Interviewer: The target is the phosphocarrier protein HPr: MTDEARRNKGVLLPVRKAIVQSPIGLHARPAAVFVRAVTDSGLPVRIGKEGIAPVDARSLLEVMTADFHCGCQVELSIDPDALPARYSVESAEAALEGLMLLLEADAAA

The starting antibody Fv is: VH: EVQLVESGAEVKKPGSSVKVSCKASGGDVNALVFSWVRQAPGQGLEWMGRIVPILGATRYAQKFQGRVTITADESTSTAYMELSSLRSEDTAVYYCARLLARRGRRSLDYWGQGTTVTVSS VL: QSALTQPASVSGSLGQSVTISCTGTSSDSDRLHYFSWYQQHPGKAPNLMIYDTNEASGVSNRFSGSKSGNTASLTISGLQAEDEADYYCSSQTSSNDIVFGGGTKLTVL

Predicted starting complex, target first:
Amino acid sequence: MTDEARRNKGVLLPVRKAIVQSPIGLHARPAAVFVRAVTDSGLPVRIGKEGIAPVDARSLLEVMTADFHCGCQVELSIDPDALPARYSVESAEAALEGLMLLLEADAAA
Amino acid sequence: EVQLVESGAEVKKPGSSVKVSCKASGGDVNALVFSWVRQAPGQGLEWMGRIVPILGATRYAQKFQGRVTITADESTSTAYMELSSLRSEDTAVYYCARLLARRGRRSLDYWGQGTTVTVSS
Amino acid sequence: QSALTQPASVSGSLGQSVTISCTGTSSDSDRLHYFSWYQQHPGKAPNLMIYDTNEASGVSNRFSGSKSGNTASLTISGLQAEDEADYYCSSQTSSNDIVFGGGTKLTVL
């Protein structure tokens, strides 16, 4: 098995699925909190759902316009070729874990 | 290779709080996700929660919600677990562990040595 | 109330094989994903042996994991005295929390 074939089998794009738990969806303060966390991370995160092209999770307008309602399954992704120098694929995966937790944390509000 | 070193053993009175530290070294600190797991004497493992230090994002097991606070200092690669309103059943060894999360699959691949917390009246 | 059931103990003779089971409860079987296995010697921290039930973690090839329906299995072949330990399975819930089985004491005869 070649190194390229092993890399292709074992290399995964930084992605995370999450369920939006905010009762109002990603709108108003929940959206602002999420977008702020993405922008503070410095990661070029995209957020999508079935039926739309992924949008820039750093843009509050794009996130709110995409209308990620409560219960919506979303996908967070990062192009590994766009990672800032301080990030590895592993640390980007850890950051996506944290962003997932933000989307899923507000079940009571 | 990641190493996790926890703070020393503690003896506490009921009703007080304990804060255990876990310092990571030897790996990419920004790739760390810390979990806390406890084990009472002669009992099994019990997951308490996790933190993603670079975002400060936390998740707690429902059993500990309201009593546990997990924090981290990204600059020192150290996580902290604070458990309040201690009772005798909180006597246990408290482990920190690195959560490995790839493709949504989660496991604990590096563990601290454990911190014994004894709650006695 | 554990979502994962393991036998309290199993035993096997030196050089033989033993299998430890881990079964999700019927009420949670569709919500538990990706099984892992940990070995714990007395007075020591647990050690990850199997990452996902379909793949060994890179520990000795004497340890293997499998899954059939709701039941994950850890098989240890070529039993050695050092294999005597407690073994825990774990899984994750639909909300991505980790749950552990109650543990199985392996005795090597």
């Amino acid at each position: 098995m070649t190194d390229e074939a092993r890399r292709n089998k074992g290399v995964l794009l930084p992605v995370r699925k999450a369920i939006v738990q905010s009762p109002i969806g990603l709108h108003a303060r929940p959206a602002a909190v999420f977008v702020r966390a993405v922008t503070d991370s410095g990661l070029p995160v995209r957020i999508g759902k079935e039926g739309i092209a992924p949008v820039d999770a750093r843009s509050l307008l794009e996130v709110m316009t995409a209308d990620f309602h409560c219960g919506c399954q979303v996908e967070l992704s990062i192009d590994p070729d766009a990672l800032p120098a301080r990030y590895s694929v592993e640390s980007a995966e850890a950051a996506l874990e944290g962003l997932m937790l933000l989307l899923e944390a507000d079940a009571a509000a | 290779e990641v190493q996790l070193v926890e703070s020393g053993a503690e003896v506490k009175k009921p009703g007080s709080s304990v804060k255990v530290s876990c310092k990571a070294s030897g790996g990419d600190v920004n790739a760390l996700v810390f979990s806390w797991v406890r084990q009472a004497p002669g009992q099994g493992l019990e997951w308490m929660g996790r933190i993603v230090p670079i975002l400060g994002a936390t998740r707690y097991a429902q059993k500990f919600q309201g009593r546990v606070t997990i924090t981290a200092d990204e600059s020192t690669s150290t996580a902290y677990m604070e458990l309040s309103s201690l009772r005798s059943e909180d006597t246990a060894v408290y482990y920190c562990a690195r959560l490995l999360a790839r493709r949504g699959r989660r496991s604990l691949d590096y563990w601290g040595q454990g911190t014994t917390v004894t709650v006695s009246s | 109330q554990s979502a994962l059931t393991q036998p309290a103990s199993v035993s096997g003779s030196l050089g033989q094989s033993v299998t430890i089971s881990c079964t999700g409860t019927s009420s949670d079987s569709d919500r538990l994903h990706y099984f892992s296995w940990y070995q714990q010697h007395p007075g020591k921290a647990p050690n990850l042996m199997i990452y996902d039930t379909n793949e060994a973690s890179g520990v000795s090839n004497r340890f293997s994991g499998s899954k059939s329906g709701n039941t994950a299995s850890l098989t240890i072949s070529g039993l050695q005295a050092e294999d005597e330990a407690d073994y825990y399975c774990s899984s994750q819930t639909s909300s991505n929390d980790i749950v552990f089985g109650g543990g199985t004491k392996l005795t090597v005869l």

Where do they meet?

Designer: Mainly along a target helix. VH Ala31 in CDR-H1 rests on target Glu90, and VH Val33 on Ala94. In CDR-H2, VH Arg50 meets Leu101, VH Val52 meets Gly98, VH Ile54 covers Tyr87 and Ala95, and VH Leu55 lies against Ser41, Ala95, Gly98 and Leu99. Antibody residues are marked VH or VL, the others are the target's, and numbering is sequential along each chain. Every effect reflects how a model rates the interface, so structures and outcomes alike are computed, not measured.

Interviewer: What happens in the first trial, VH leucine 32 to aspartate?

Designer: Predicted affinity is far lower. This CDR-H1 leucine only grazes Ala94, yet with aspartate the antibody cannot be placed reliably. The leucine may support the loop in a way a charged group cannot.

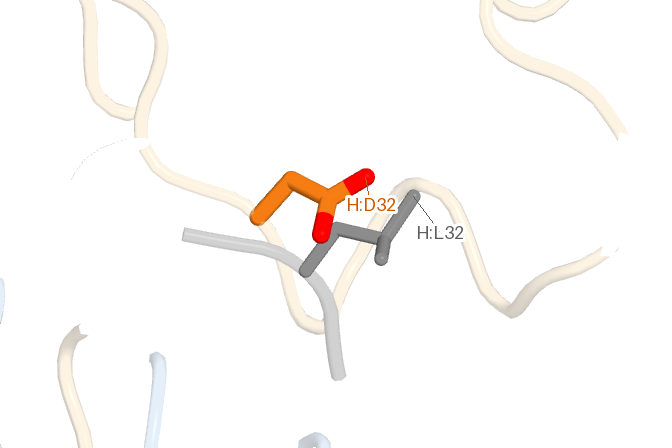
VH leucine 32 to aspartate, with the old side chain gray and the new orange; target residues, blue in these close-ups, are too distant to appear here. These views use one predicted model apiece and draw its polar contacts as dashes; the discussion ignores those that don't recur across predictions.

Interviewer: And VH arginine 106 to isoleucine, in CDR-H3?

Designer: It is predicted to weaken binding sharply. The arginine just brushes Met100, and the variant has no dependable pose. So faint a contact does not explain the loss.

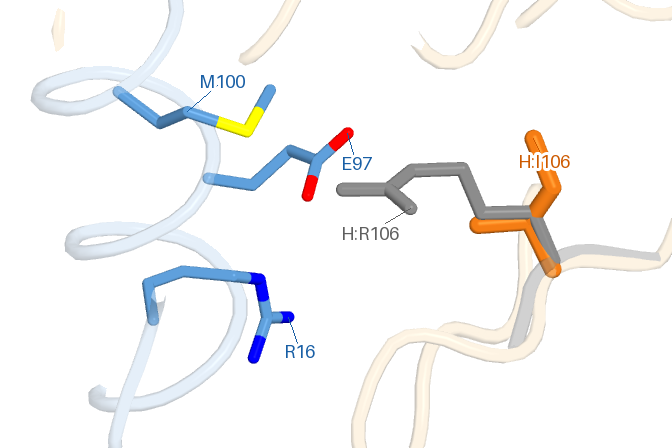
VH arginine 106 to isoleucine, overlaid on the earlier pose beside target Arg16, Glu97 and Met100.

Interviewer: What about VL asparagine 96 to tyrosine?

Designer: This substitution is predicted to diminish binding. The CDR-L3 asparagine hardly reaches Glu104, whereas tyrosine lies against it. Covering a carboxylate with a ring may cost more in lost hydration than it returns.

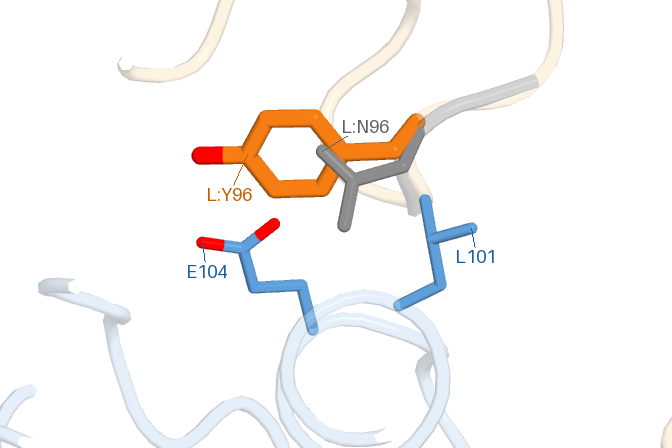
VL asparagine 96 to tyrosine, overlaid in the new pose beside target Leu101 and Glu104.

Interviewer: How does VH alanine 101 to glutamine fare?

Designer: Predicted affinity is about the same. Alanine, in CDR-H3, skims Glu97, while glutamine leans on Arg16 and hydrogen bonds to it. That bond may merely replace bonds to water. The starting design remains the template, the best so far, on which each trial builds.

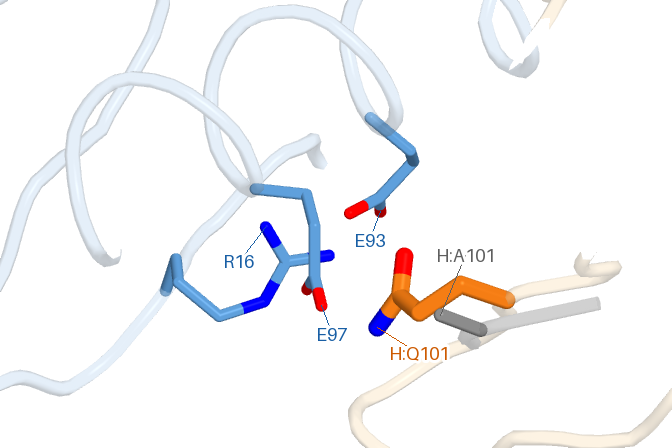
VH alanine 101 to glutamine, with target Arg16, Glu93 and Glu97.

Interviewer: And VH alanine 31 to isoleucine?

Designer: Binding is predicted to weaken greatly. Alanine fits against Glu90, but isoleucine yields no credible arrangement, suggesting too little room for a branched side chain.

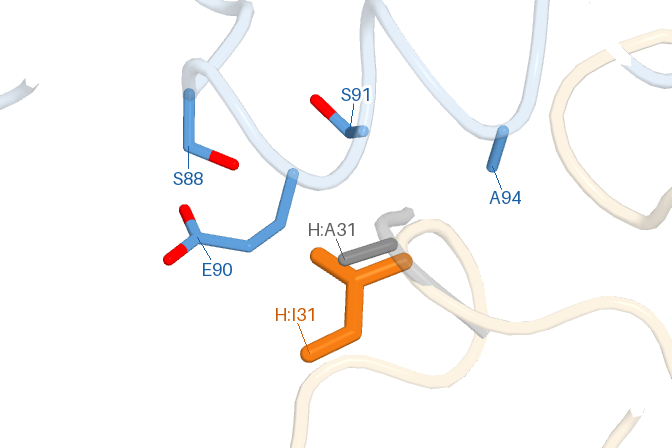
VH alanine 31 to isoleucine, with target Ser88, Glu90, Ser91 and Ala94.

Interviewer: What does VL leucine 32 to tyrosine do?

Designer: It is predicted to boost binding, and this variant becomes the template. Neither residue at this CDR-L1 position keeps a contact with the target, so the effect seems indirect. The antibody shifts, VH Arg98 gains a salt bridge to Glu90, and VH Arg106 settles against Met100.

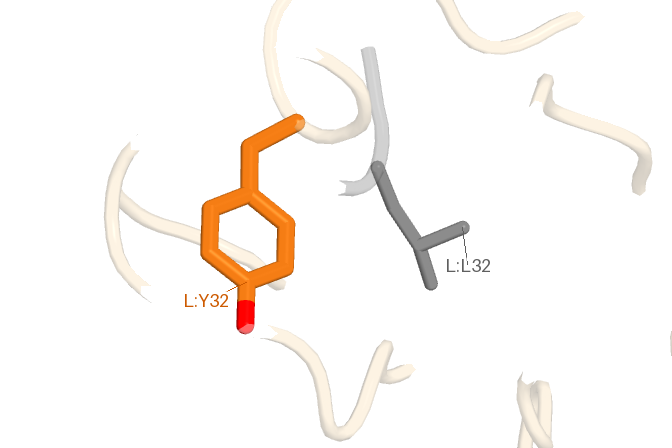
VL leucine 32 to tyrosine, overlaid in the new pose, with no target residue near enough to show.

Interviewer: And VH aspartate 28 to threonine?

Designer: Predicted affinity is much lower than the template's. The CDR-H1 aspartate lightly touches Ser88 and Ser91, while threonine holds no lasting contact. The pose moves, separating VH Ala31 from Ser91 and VH Val33 from Ala94, and breaking a salt bridge between VH Arg50 and Glu97. The aspartate may help position its loop.

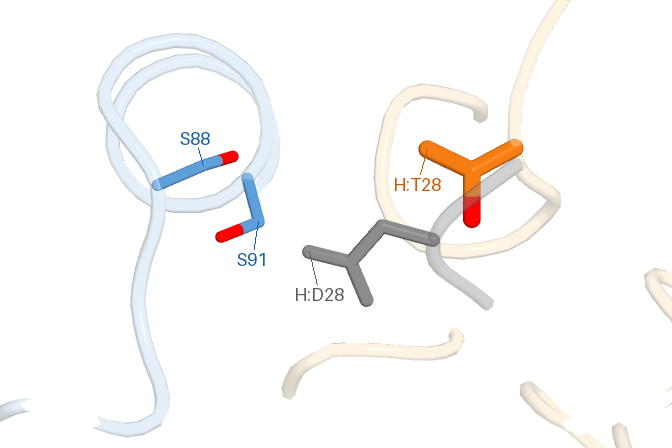
VH aspartate 28 to threonine, with target Ser88 and Ser91.

Interviewer: What about VH arginine 106 to tyrosine?

Designer: Predicted binding is essentially unchanged, so arginine stays. Besides touching Met100, it forms a salt bridge with Glu97, but sits near the like charge of Arg16. Tyrosine hydrogen bonds to both charged residues and rests on Glu97, and VL Asn96 gains a bond to Arg16. However, VH Ala31 loses Glu90, and VH Arg50 loses Leu101 and its Glu97 salt bridge. The changes appear to cancel. Unlike isoleucine, both residues have a polar tip, which may be what this position needs.

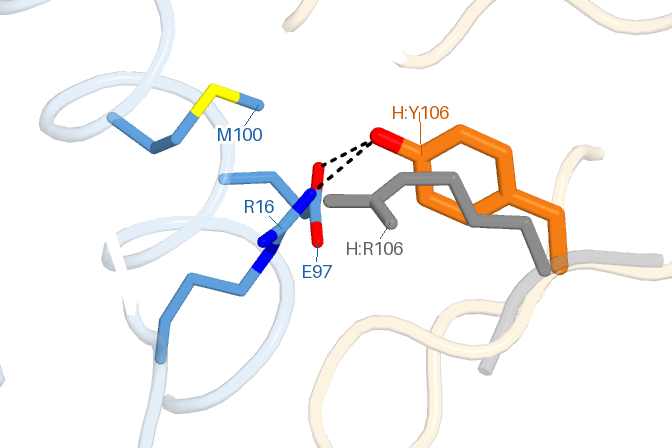
VH arginine 106 to tyrosine, with target Arg16, Glu97 and Met100.

Interviewer: How does VH isoleucine 54 to phenylalanine fare?

Designer: Predicted affinity holds roughly level, and isoleucine stays. In this template it touches Ala95; the ring also reaches Ser41 and Leu99, and VH Leu55 adds Ala37 and Leu102. But VH Arg106 and VL Asn96 both leave Met100, perhaps offsetting the extra packing.

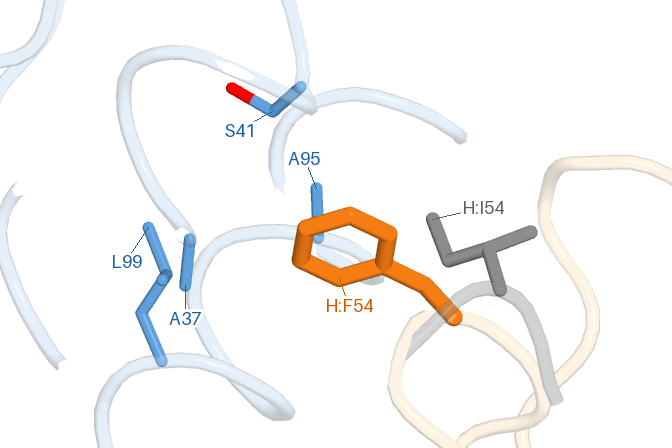
VH isoleucine 54 to phenylalanine, with target Ala37, Ser41, Ala95 and Leu99.

Interviewer: And VH alanine 101 to tryptophan?

Designer: That is predicted to diminish binding. The alanine's backbone now hydrogen bonds to Arg16; tryptophan instead spreads over Arg16, Glu97 and Met100. The antibody shifts, and although VH Ile54 and VH Leu55 gain contacts, VH Arg50 loses its salt bridge, and VH Ala57 and VH Arg59 leave Leu101. The ring may be too bulky for the template's pose.

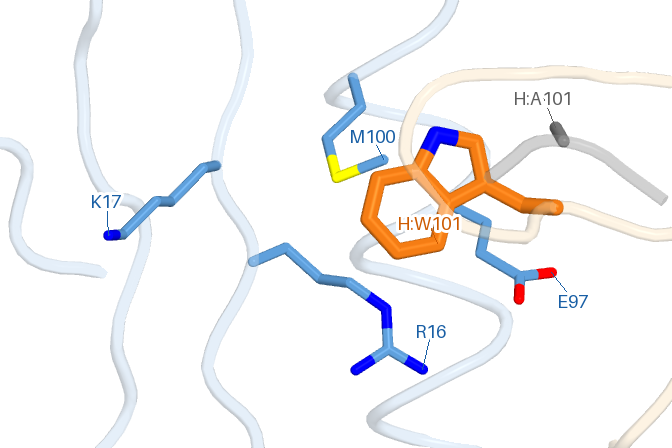
VH alanine 101 to tryptophan, overlaid in the new pose beside target Arg16, Lys17, Glu97 and Met100.

Interviewer: What does VH valine 52 to asparagine do?

Designer: It is predicted to weaken binding severely. Valine sits against Glu97 and Gly98, whereas asparagine leaves the antibody's placement uncertain. Glycine leaves a shallow hollow on the helix, which probably suits a compact nonpolar group better than an amide needing hydrogen bond partners.

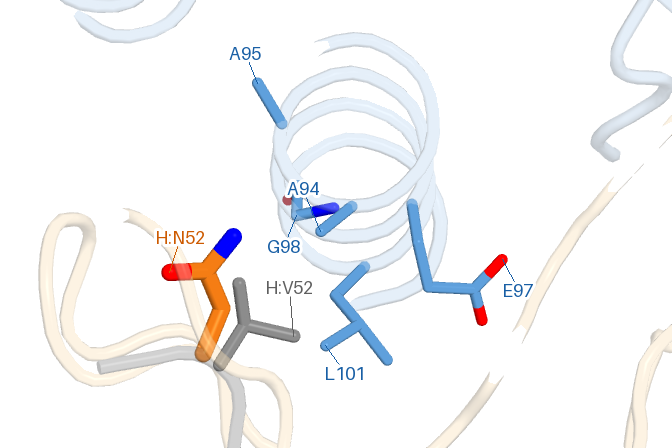
VH valine 52 to asparagine, with target Ala94, Ala95, Glu97, Gly98 and Leu101.

Interviewer: What about VH alanine 101 to glutamine on this template?

Designer: Here predicted affinity is lower. Glutamine again touches and bonds to Arg16, but the alanine's backbone already supplies a bond. VH Ile54 gains Tyr87, while VH Arg98 loses its Glu90 salt bridge and VH Arg106 loses Met100. Those two contacts arrive with VL Tyr32, which may explain why this substitution now carries a cost.

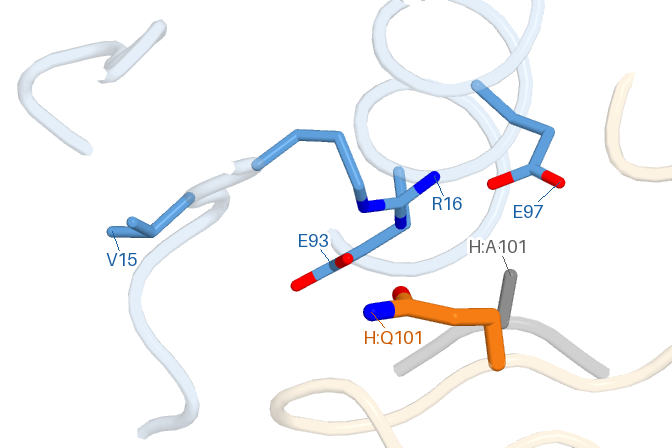
VH alanine 101 to glutamine, with target Val15, Arg16, Glu93 and Glu97.

Interviewer: And VH alanine 101 to valine?

Designer: Valine is predicted to strengthen binding, and joins VL Tyr32 in the template. It trades the backbone bond to Arg16 for packing against Glu97, while VH Arg106 leaves Met100. A small branched side chain plausibly fills the space beside the helix without crowding it.

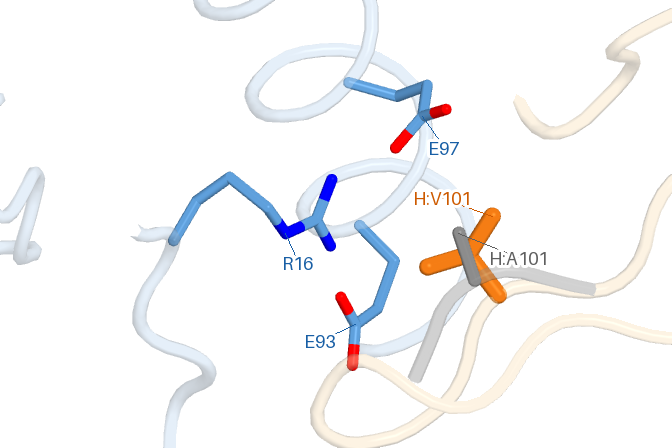
VH alanine 101 to valine, with target Arg16, Glu93 and Glu97.

Interviewer: How does VH valine 101 to proline fare?

Designer: Predicted affinity is lower. Proline only skims Glu97, where valine fits closely, and the pose changes, bringing VH Leu55 onto Ala95. Proline's constrained backbone may reshape CDR-H3 unfavorably.

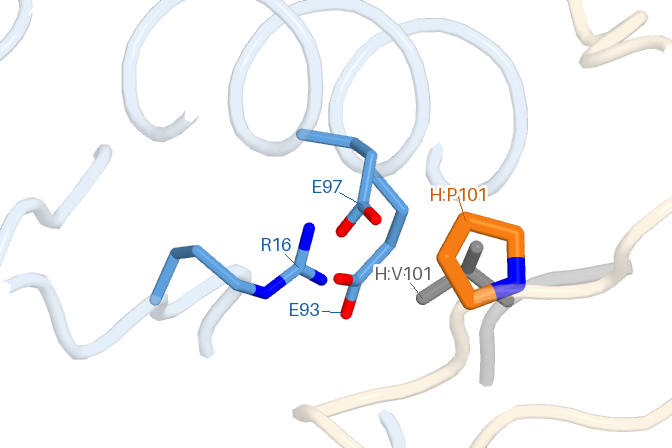
VH valine 101 to proline, with target Arg16, Glu93 and Glu97.

Interviewer: What about VH arginine 50 to serine?

Designer: Binding is predicted to diminish. Arginine pairs with Glu97 and lies along Leu101, and serine seems too short for either. A new contact between VH Arg103 and Leu12 apparently does not compensate.

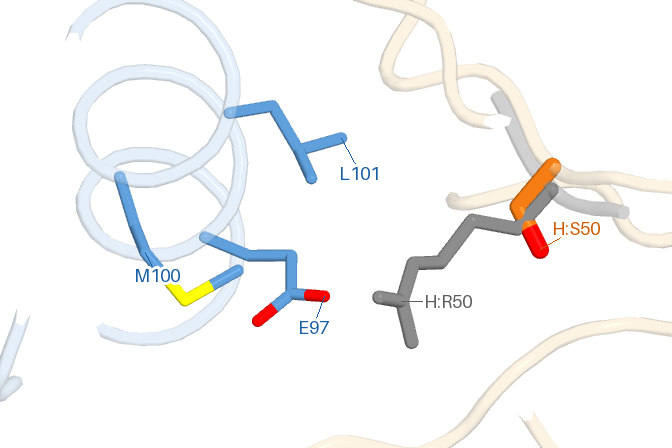
VH arginine 50 to serine, with target Glu97, Met100 and Leu101.

Interviewer: And VH alanine 57 to glutamine, in CDR-H2?

Designer: Predicted affinity is higher, making this the template. Alanine touches Gly98 and Leu101; glutamine touches Gly98 and Leu102. As the antibody resettles, VH Ile54 gains Tyr87, Ser91 and Ala94, while VH Ala31 leaves Ser91, VH Val33 leaves Ala94, and VH Arg50 loses its salt bridge. The broader CDR-H2 packing may outweigh those losses.

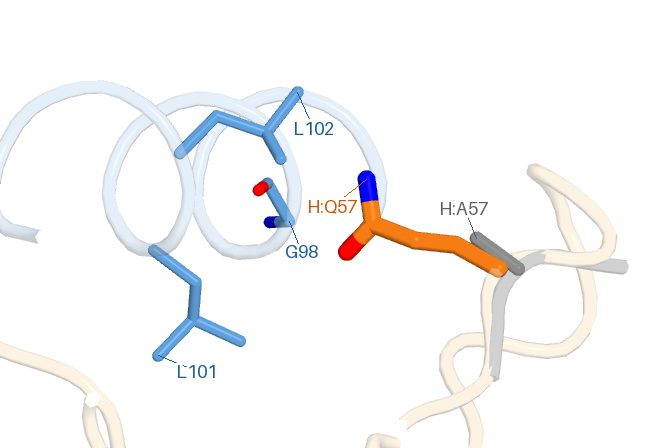
VH alanine 57 to glutamine, overlaid in the new pose beside target Gly98, Leu101 and Leu102.

Interviewer: What does VH arginine 50 to glutamate do?

Designer: It is predicted to weaken binding drastically. Even without its salt bridge, arginine rests on Leu101, and with glutamate no reliable pose emerges. A negative charge may be repelled by this acidic helix, which carries Glu97 and Glu104.

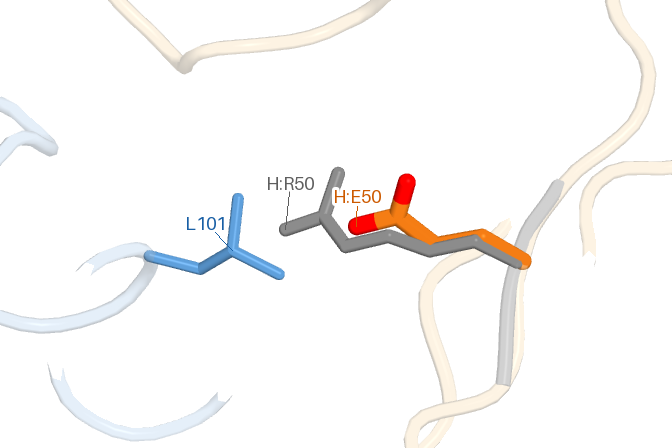
VH arginine 50 to glutamate, overlaid on the earlier pose beside target Leu101.

Interviewer: And VH arginine 103 to isoleucine?

Designer: Predicted affinity hardly moves, so the template stands. Both side chains at this CDR-H3 position lie against Lys17, Ala18, Ile19 and Gln73, though only arginine hydrogen bonds to Gln73. Packing appears to matter more here than that bond or the charge.

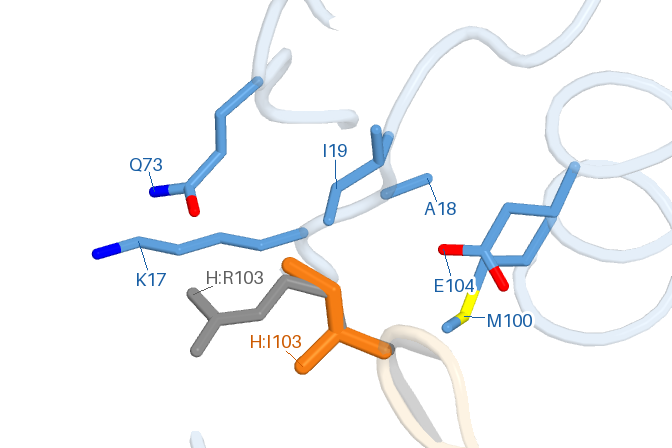
VH arginine 103 to isoleucine, with target Lys17, Ala18, Ile19, Gln73, Met100 and Glu104.

Interviewer: Which design is best overall?

Designer: The one combining VL leucine 32 to tyrosine, VH alanine 101 to valine and VH alanine 57 to glutamine. Its predicted affinity is far higher than the starting design's, and its interface is modelled with confidence. Its sequence is: VH: EVQLVESGAEVKKPGSSVKVSCKASGGDVNALVFSWVRQAPGQGLEWMGRIVPILGQTRYAQKFQGRVTITADESTSTAYMELSSLRSEDTAVYYCARLLVRRGRRSLDYWGQGTTVTVSS VL: QSALTQPASVSGSLGQSVTISCTGTSSDSDRYHYFSWYQQHPGKAPNLMIYDTNEASGVSNRFSGSKSGNTASLTISGLQAEDEADYYCSSQTSSNDIVFGGGTKLTVL

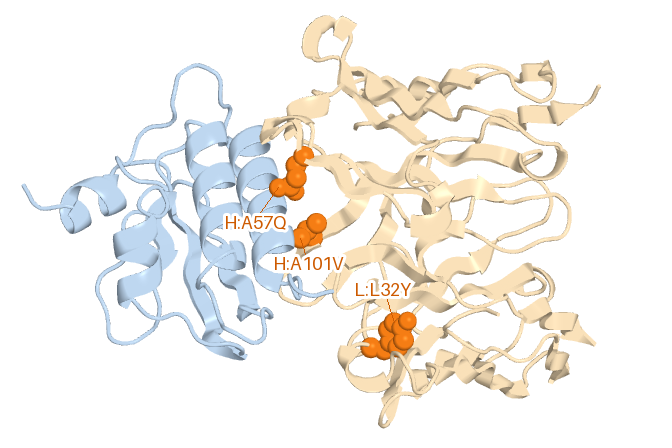
The whole final complex, with the target pale blue, the antibody pale orange, and side chains that differ from the start as orange spheres.

Interviewer: What does this target want from a binder?

Designer: The predictions favor nonpolar CDR-H2 side chains along the helix around Ala95 and Gly98: VH Val52, VH Ile54, where phenylalanine also serves, and VH Leu55. Beside them, the longer VH Arg50 and VH Gln57 reach Leu101 and Leu102. In CDR-H3 they favor a compact valine at VH 101, a side chain able to pack at VH 103, and a polar tip at VH 106. The final model also pairs arginines with the target's acids: VH Arg102 with Glu97, VH Arg106 with Glu104, and VL Arg31 with Asp106. VL Tyr32, VH Asp28 and VH Leu32 are favored despite little or no direct contact.

The predictions argue against bulk at VH 31 or VL 96, asparagine at VH 52, an acid at VH 32 or VH 50, serine at VH 50, and isoleucine at VH 106. At VH 101 they disfavor tryptophan and proline, while glutamine is at best neutral.